Engineer: The target is an antitermination protein, with this sequence: MSNEKLEAYKKEFVEWGRWVRCDPDRLSYPSSWFEMIMRDNIPCSSVSPNITDDRAMAIDKAVSRLSRYSVLQYQIFVLYFAKNIPEYKIAKMADMRVFSNGRIKNARNIIKENLSGAMGYVIAFLENNA

The starting minibinder is: SMTEEDVDRGIEVFRTGGEDGAIALTLVFTILMSPDQAFELIRLIRKARRSGSEEDVQALRDFLVRVVEAQ

Predicted starting complex, target first:
């Protein structure tokens, strides 16, 4: 897949995140963790998401399937695209150096690989279910 | 491998870190557990955050201790 195509998908996922923040009740999958992190913390933007409801719902269906395939990848996808936490900060949250002198090694690489895996899963689902 | 002391430090991050602390605790321990365990972790964290009770925080701690002791 070309870098240009990947960047286009990333932009769509950002718009999906905006779409979800505007009405999180429209989600059709288990959302306990999503509700914990989203409803109280990021207000809906006054600018409407640049994505159709149909496209956002297709992405949302793929994310629902991702949550059943890998809870970790689902969590990272949501943190990155819906909560707008940059990759390095997600990795810092996962780095337990404060807890145990860095007992979780390679947190940055784990987050990077799983975000890439999450995007690949969602993209593959969208392309196979178009 | 993680120890009970690591769990106690994670619980303190949870108690004092608000949402970011809850996210950090979830991410760290989800890396180490099965999907079924991860769903239970999420349930316990949400319950403890909603209630603010020490009973629910203790249940969360006890769960995490069992997970790390099974390692």
């Amino acid at each position: 897949m070309s870098n240009e195509k990947l960047e286009a998908y990333k932009k769509e996922f950002v718009e999906w995140g905006r779409w979800v923040r505007c009405d999180p009740d429209r989600l059709s999958y288990p959302s306990s963790w999503f509700e914990m992190i989203m409803r109280d913390n990021i207000p809906c933007s006054s600018v409407s998401p640049n994505i159709t409801d149909d496209r956002a719902m297709a992405i949302d269906k793929a994310v629902s399937r991702l949550s059943r395939y890998s809870v970790l990848q689902y969590q990272i996808f949501v943190l990155y695209f819906a909560k707008n936490i940059p990759e390095y900060k997600i990795a810092k949250m996962a780095d337990m150096r404060v807890f145990s002198n860095g007992r979780i090694k390679n947190a940055r690489n784990i987050i990077k690989e799983n975000l890439s895996g999450a995007m690949g899963y969602v993209i593959a689902f969208l392309e196979n279910n178009a | 491998s993680m120890t009970e002391e690591d769990v106690d430090r994670g619980i303190e991050v949870f108690r004092t870190g608000g949402e970011d602390g809850a996210i950090a605790l979830t991410l760290v321990f989800t890396i180490l557990m099965s999907p079924d365990q991860a769903f239970e972790l999420i349930r316990l964290i949400r319950k403890a955050r909603r209630s603010g009770s020490e009973e629910d925080v203790q249940a969360l701690r006890d769960f995490l201790v069992r997970v790390v002791e099974a390692q």

Analyst: All structures here are computed, and every binding change reflects how a prediction rates the variant's interface, not a measurement.

Engineer: What does the binder mutation D20G do?

Analyst: It scores below the starting design, which remains the template, our best design so far. Glycine removes a negative charge from helix 2 and may loosen that helix. Neither version has a reliable placement on the target, so contacts cannot explain the drop.

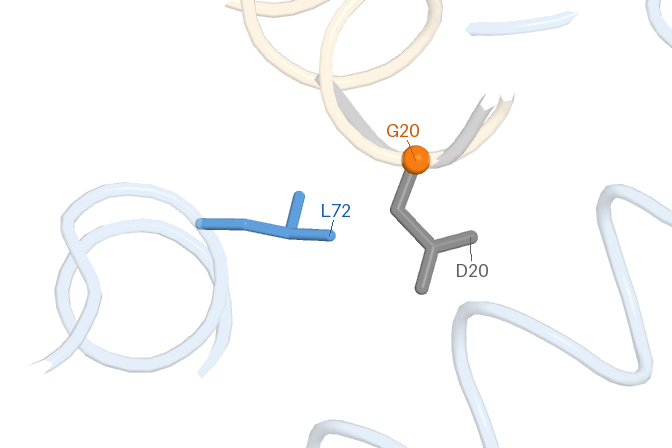
Binder mutation D20G near target L72, with the old side chain in gray, the new residue in orange and the target in blue. Each close-up shows one of several predicted models, with close polar atoms joined by dashes; the description keeps to bonds found in a majority of the models.

Engineer: What about D6L with A24M?

Analyst: The pair scores below the template. It puts leucine in helix 1 and methionine in helix 2, both more hydrophobic than what they replace, but the binder's position stays uncertain.

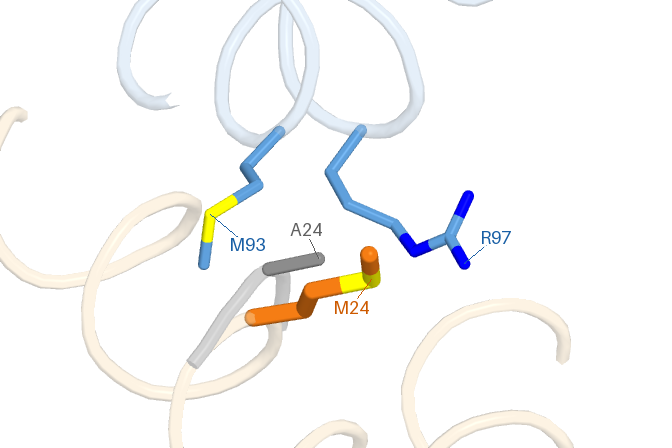
Binder mutation A24M with target M93 and R97.

Engineer: And L27K?

Analyst: That also scores below the template. A hydrophobic side chain on helix 2 becomes a charged one, which would be costly to bury, though there is no trustworthy pose to show whether that happens.

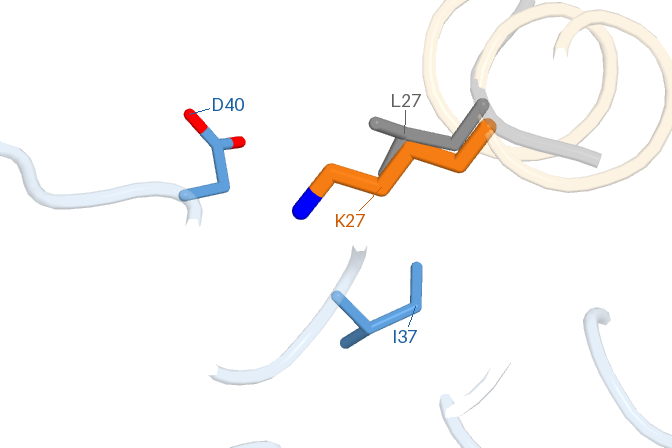
Binder mutation L27K with target I37 and D40.

Engineer: How does L27V fare alongside I42Y?

Analyst: It scores below the template. Helix 2 gets a shorter, branched side chain and helix 3 a bulky aromatic one. The docking is still unresolved, and their effects cannot be separated.

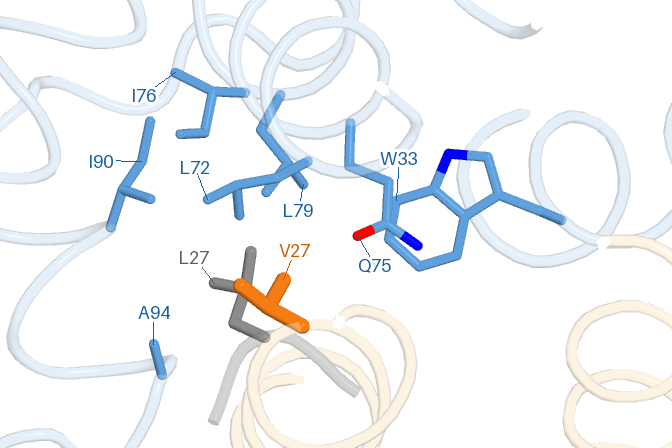
Binder mutation L27V among target residues including W33, Q75 and L79.

Engineer: What happens with R9F and V28R?

Analyst: Together they score below the template. Helix 1 trades a positive charge for a ring, while helix 2 trades a small hydrophobic residue for a charge. No dependable interface emerges to explain the result.

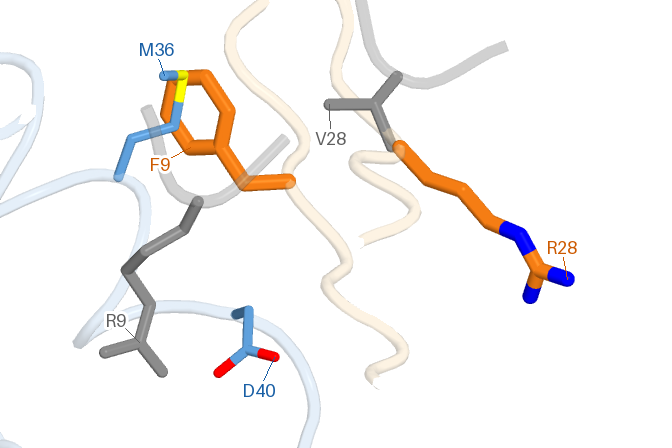
Binder mutations V28R and R9F with target M36 and D40.

Engineer: And I23N with V28A?

Analyst: This round scores below the template too. Both mutations take hydrophobic surface from helix 2, perhaps leaving less to bury, but the prediction still cannot place the binder with confidence.

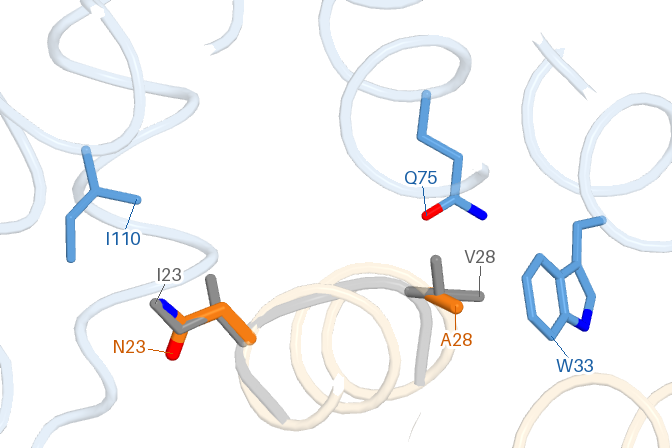
Binder mutations I23N and V28A with target W33, Q75 and I110.

Engineer: What does V13I do?

Analyst: V13I scores above the template and is carried forward. The binder now has a credible pose, in which I13 on helix 1 rests against target F99. Isoleucine is one carbon larger than valine, and that extra reach toward the aromatic ring plausibly helps settle the interface.

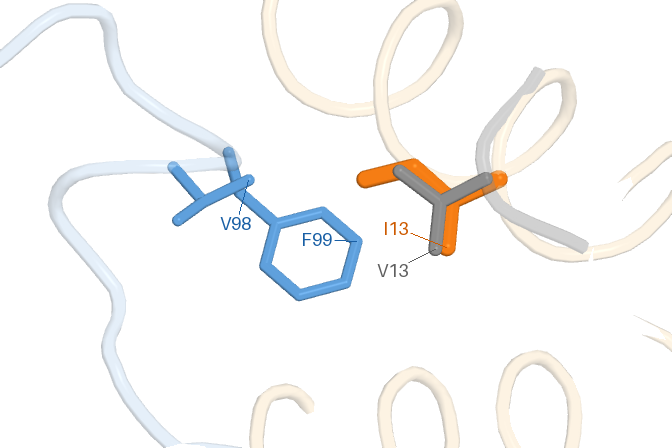
Binder mutation V13I with target V98 and F99.

Engineer: How about L25F with I45V?

Analyst: They score far above the template, and both are kept. On helix 2, L25 only grazes target F99, and F25 has no consistent target contact in this model. On helix 3, position 45 meets target M36 as either isoleucine or valine.

Elsewhere, binder T30 gains a hydrogen bond to target Q75, while binder D6, R9 and L27 lose their packing against target S100, F99 and L79, respectively. The mutated residues' own contacts don't explain so large a gain. The pair may change how the helices sit together and meet the target.

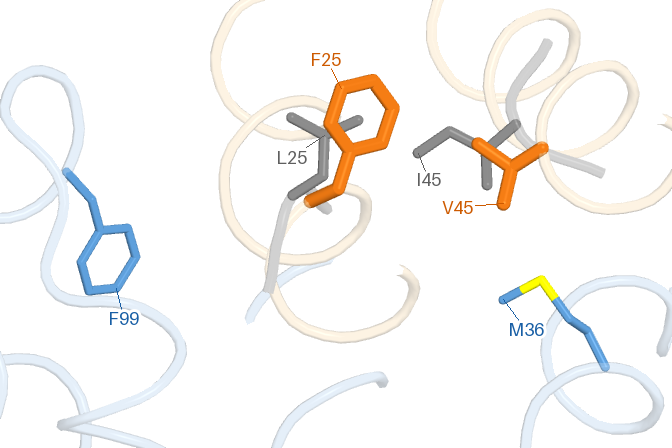
Binder mutations I45V and L25F with target M36 and F99.

Engineer: What comes of D6T and I23W?

Analyst: They score far below the template, and the binder loses its defined placement. In the template, D6 on helix 1 forms a salt bridge with target R97 and touches V98, while I23 on helix 2 nestles among target I37, L79 and M93. Threonine cannot keep the salt bridge, and tryptophan may be too large for that hydrophobic site. Either could be responsible.

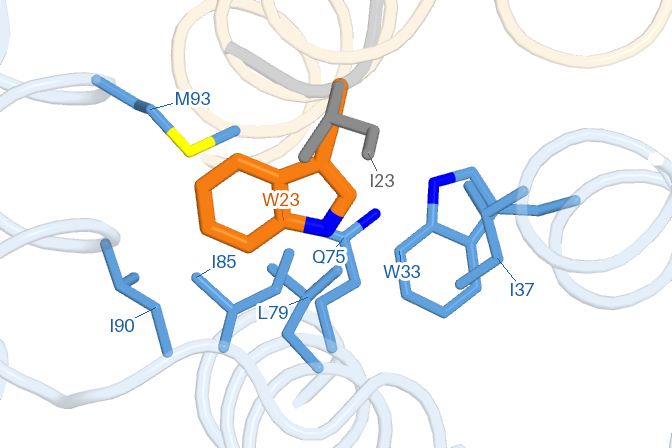
Binder mutation I23W among target residues including I37, L79 and M93.

Engineer: And R50K?

Analyst: It scores below the template. R50 on helix 3 lies near target R39, another positive charge, whereas lysine makes no lasting target contact. Binder D6 and R9 also regain packing against target S100 and F99. These changes look helpful, so the contacts don't account for the decline.

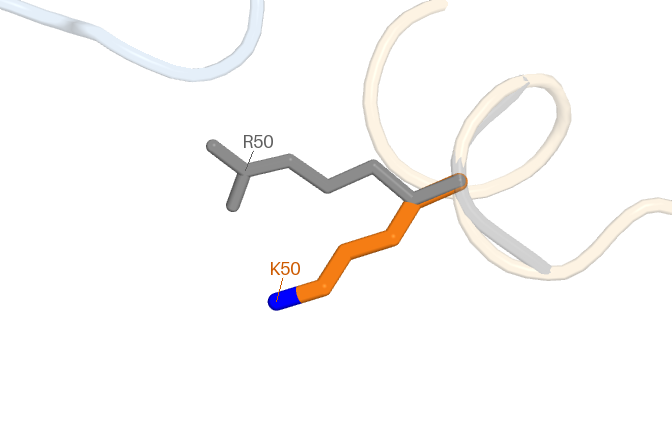
Binder mutation R50K, with no target residue near enough to draw.

Engineer: What about T3D with D20I?

Analyst: That combination scores far below the template. Binder loop position 3 goes from brushing target R97 to forming a salt bridge with it. On helix 2, however, D20 gives up its salt bridge to target K89, and isoleucine only skims target M93. The lost charge pair may matter more than the new one, though neither mutation is isolated here.

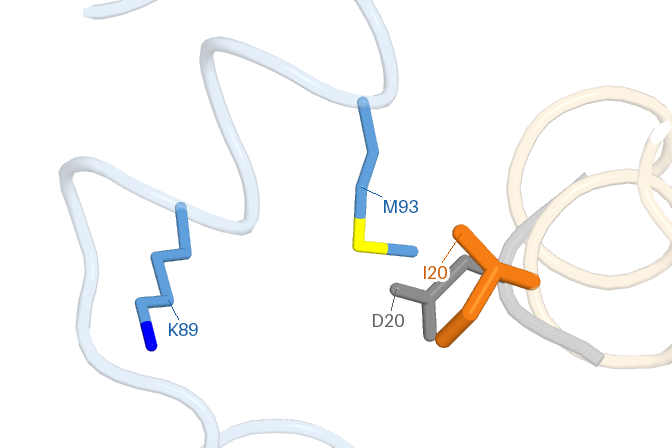
Binder mutation D20I with target K89 and M93.

Engineer: How do M2F and R46A do?

Analyst: They score above the template and become part of it. Binder loop position 2 swaps a faint contact with target V98 for one with R103. On helix 3, alanine still touches target S32 but lacks arginine's hydrogen bond to it and salt bridge to target E35.

Meanwhile, binder T30 and I42 gain packing against target Q75, and binder F39 against target S67. Removing the long arginine might let the helices settle closer, but the credit belongs to the pair.

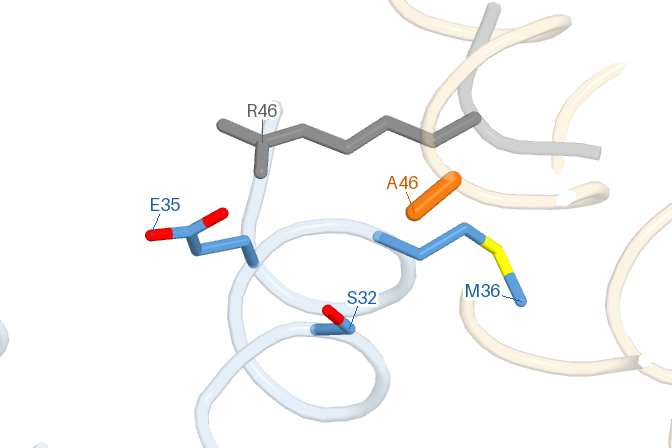
Binder mutation R46A with target S32, E35 and M36.

Engineer: And R9Y with A22V?

Analyst: They score about level with the template, so neither is kept. Tyrosine preserves R9's contact with target V98 and adds F99, while binder position 22 stays at the fringe of target M36. Binder T30 and I31 pick up target V71 and I110, but binder F39 loses target S67, and binder I42 loses target S32 and Q75. The gains and losses may cancel.

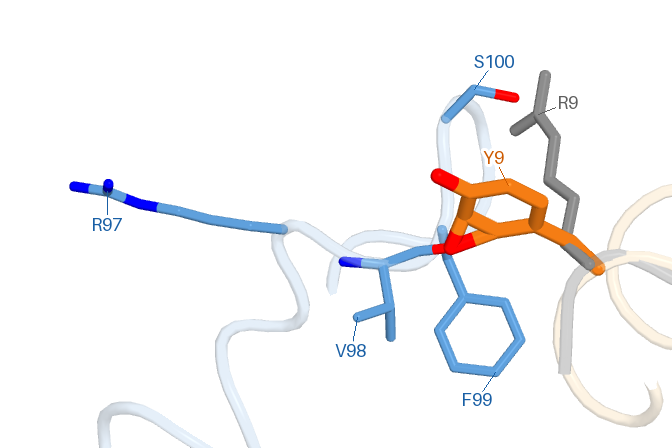
Binder mutation R9Y with target R97, V98, F99 and S100.

Engineer: What does P35V do?

Analyst: It scores above the template and is carried forward. Proline at this spot in helix 3 hardly reaches target V71, while valine sits against both V71 and R68. Its branched hydrocarbon probably suits the target's valine and the nonpolar stretch of the arginine.

Farther away, binder F2 now lies against target M96, F99 and I104, while binder V28 and I31 lose target I104 and binder D6 stops packing against target R103. Some of the benefit may therefore be indirect.

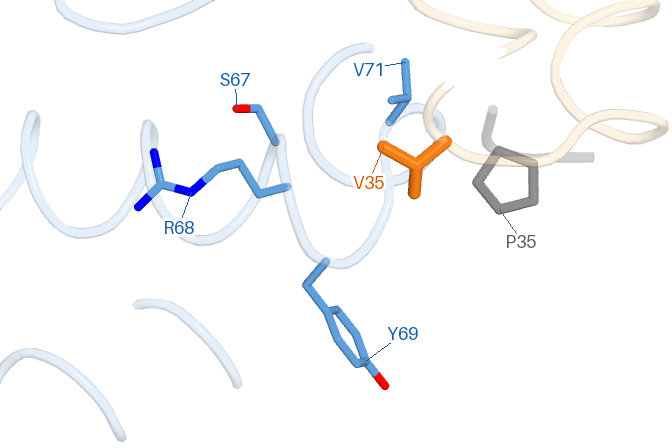
Binder mutation P35V with target S67, R68, Y69 and V71.

Engineer: How about R9L?

Analyst: R9L scores below the template. Binder R9 now hydrogen bonds to the backbone of target F99 and lies along F99 and N101, despite the nearby positive charge of target R103. Leucine keeps only the F99 packing. Binder F2 also loses its hydrophobic contacts, while D6, V28 and I31 recover those lost in the previous round. Arginine's reach and hydrogen bond may help hold this arrangement.

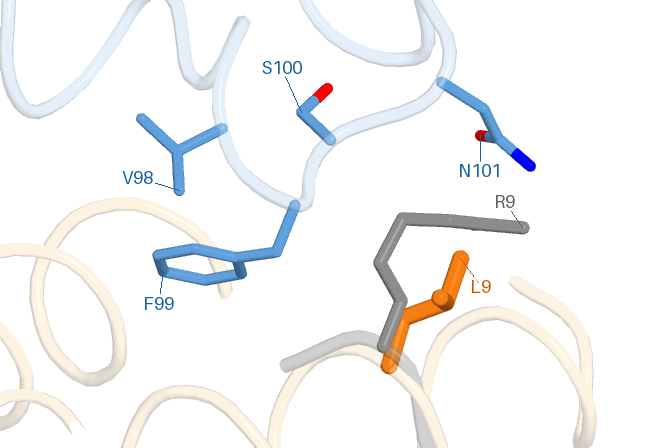
Binder mutation R9L with target V98, F99, S100 and N101.

Engineer: What happens with F2M and I23W?

Analyst: They score far below the template, with no reliable pose left. The template has F2 against target M96, F99 and I104, and I23 against target I37, L79, K83 and M93. Both rounds containing I23W lose the pose, which suggests crowding, although each includes another mutation.

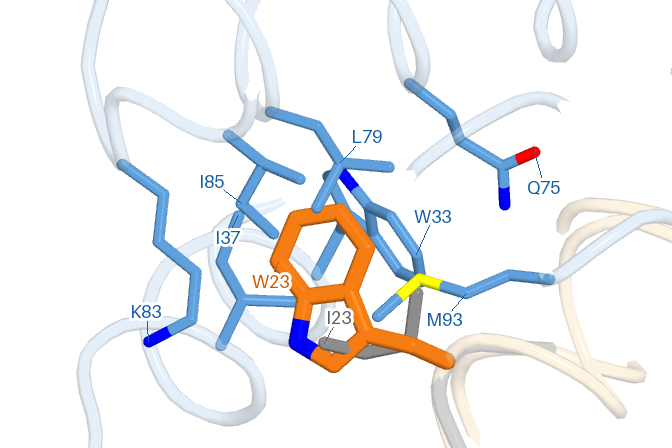
Binder mutation I23W among target residues including I37, L79, K83 and M93.

Engineer: And R9F with V28F?

Analyst: This pair scores far below the template. Binder F9 contacts target M96, F99 and S100 but cannot make arginine's hydrogen bond. Binder position 28 shifts from target A94, M96 and F99 to M96, R103 and I104.

Binder I31, F39 and I42 gain target I104, R68 and V71, respectively, yet binder F2 loses its hydrophobic patch. The new rings may compete with F2 for the same surface.

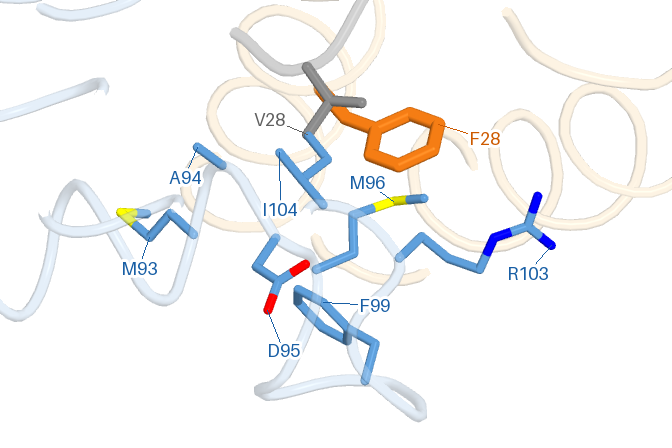
Binder mutation V28F among target residues including M96, F99, R103 and I104.

Engineer: What about T30Y?

Analyst: It scores far below the template, and the binder's placement becomes uncertain. T30 on helix 2 fits against target V71, L72 and Q75 and hydrogen bonds to Q75. Threonine offers a methyl and a hydroxyl close to the backbone. Tyrosine holds its hydroxyl much farther out, on a ring that probably cannot fit.

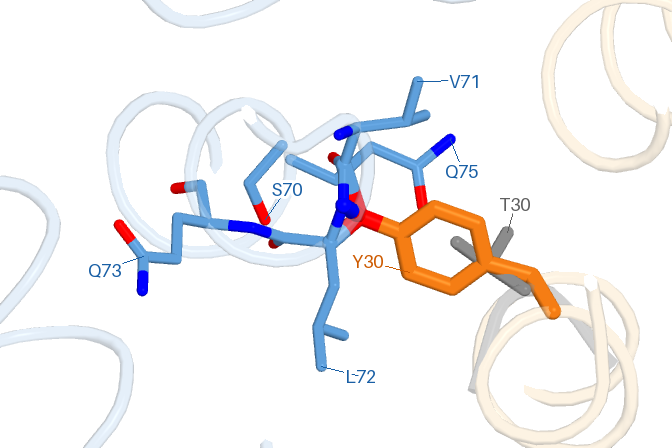
Binder mutation T30Y among target residues including V71, L72 and Q75.

Engineer: How do V28T and I42T fare?

Analyst: They score roughly even with the template, which stays. Binder T28 keeps target M96 and F99 but loses A94. Binder T42 keeps target S32 and W33 and replaces packing against Q75 with a hydrogen bond.

Binder I31 and L32 gain target I104, and binder F39 gains target R68. In exchange, binder F2 loses target M96 and I104, and binder R9 loses its hydrogen bond. Threonine's similar branched shape may explain the tolerance.

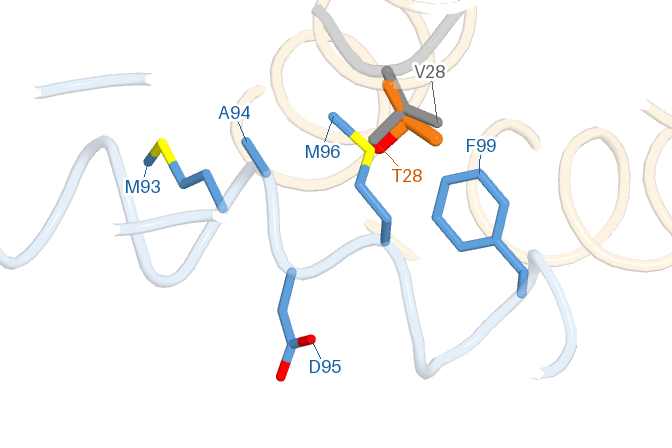
Binder mutation V28T among target residues including A94, M96 and F99.

Engineer: Which design is best overall?

Analyst: The one carrying M2F, V13I, L25F, P35V, I45V and R46A. It scores far above the start and has a confidently predicted interface. Its sequence is: SFTEEDVDRGIEIFRTGGEDGAIAFTLVFTILMSVDQAFELIRLVAKARRSGSEEDVQALRDFLVRVVEAQ

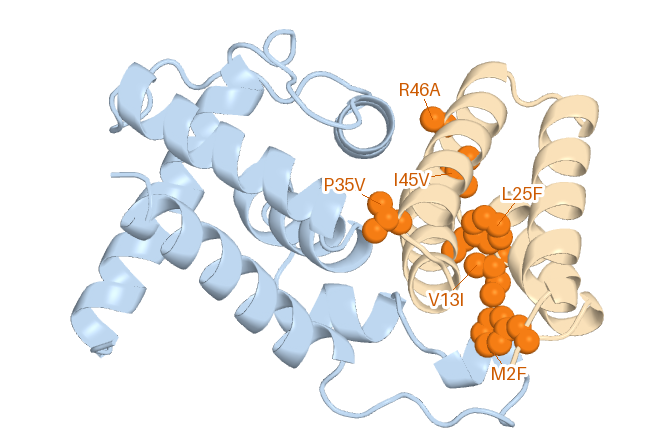
The final complex, with the target pale blue, the binder pale orange and side chains that differ from the start as orange spheres.

Engineer: What does this target want from a binder?

Analyst: The predictions favor a compact, mostly hydrophobic face on helix 2. Binder I23 and L27 cover the target surface around W33, I37, L79 and M93, binder V28 meets target A94 and M96, and the small, polar binder T30 hydrogen bonds to target Q75.

They also favor surrounding target F99 with the binder's hydrophobic F2, I13, F25 and F29, while binder R9 bonds to its backbone. On helix 3, binder V35 and F39 cover target V71, binder I42 meets target W33, and binder V45 meets target M36. Acidic residues suit the target's nearby positive charges, with binder D6 and E19 pairing with target R103 and K83.

The predictions argue against tyrosine at binder position 30, leucine at 9 and, for unclear reasons, lysine at 50. Large rings at 23 and 28 also look unfavorable, though that evidence comes from paired mutations, and both variants that replace D20 score lower. Threonines at 28 and 42 are tolerated together, suggesting that fit matters more there than added hydrophobic bulk.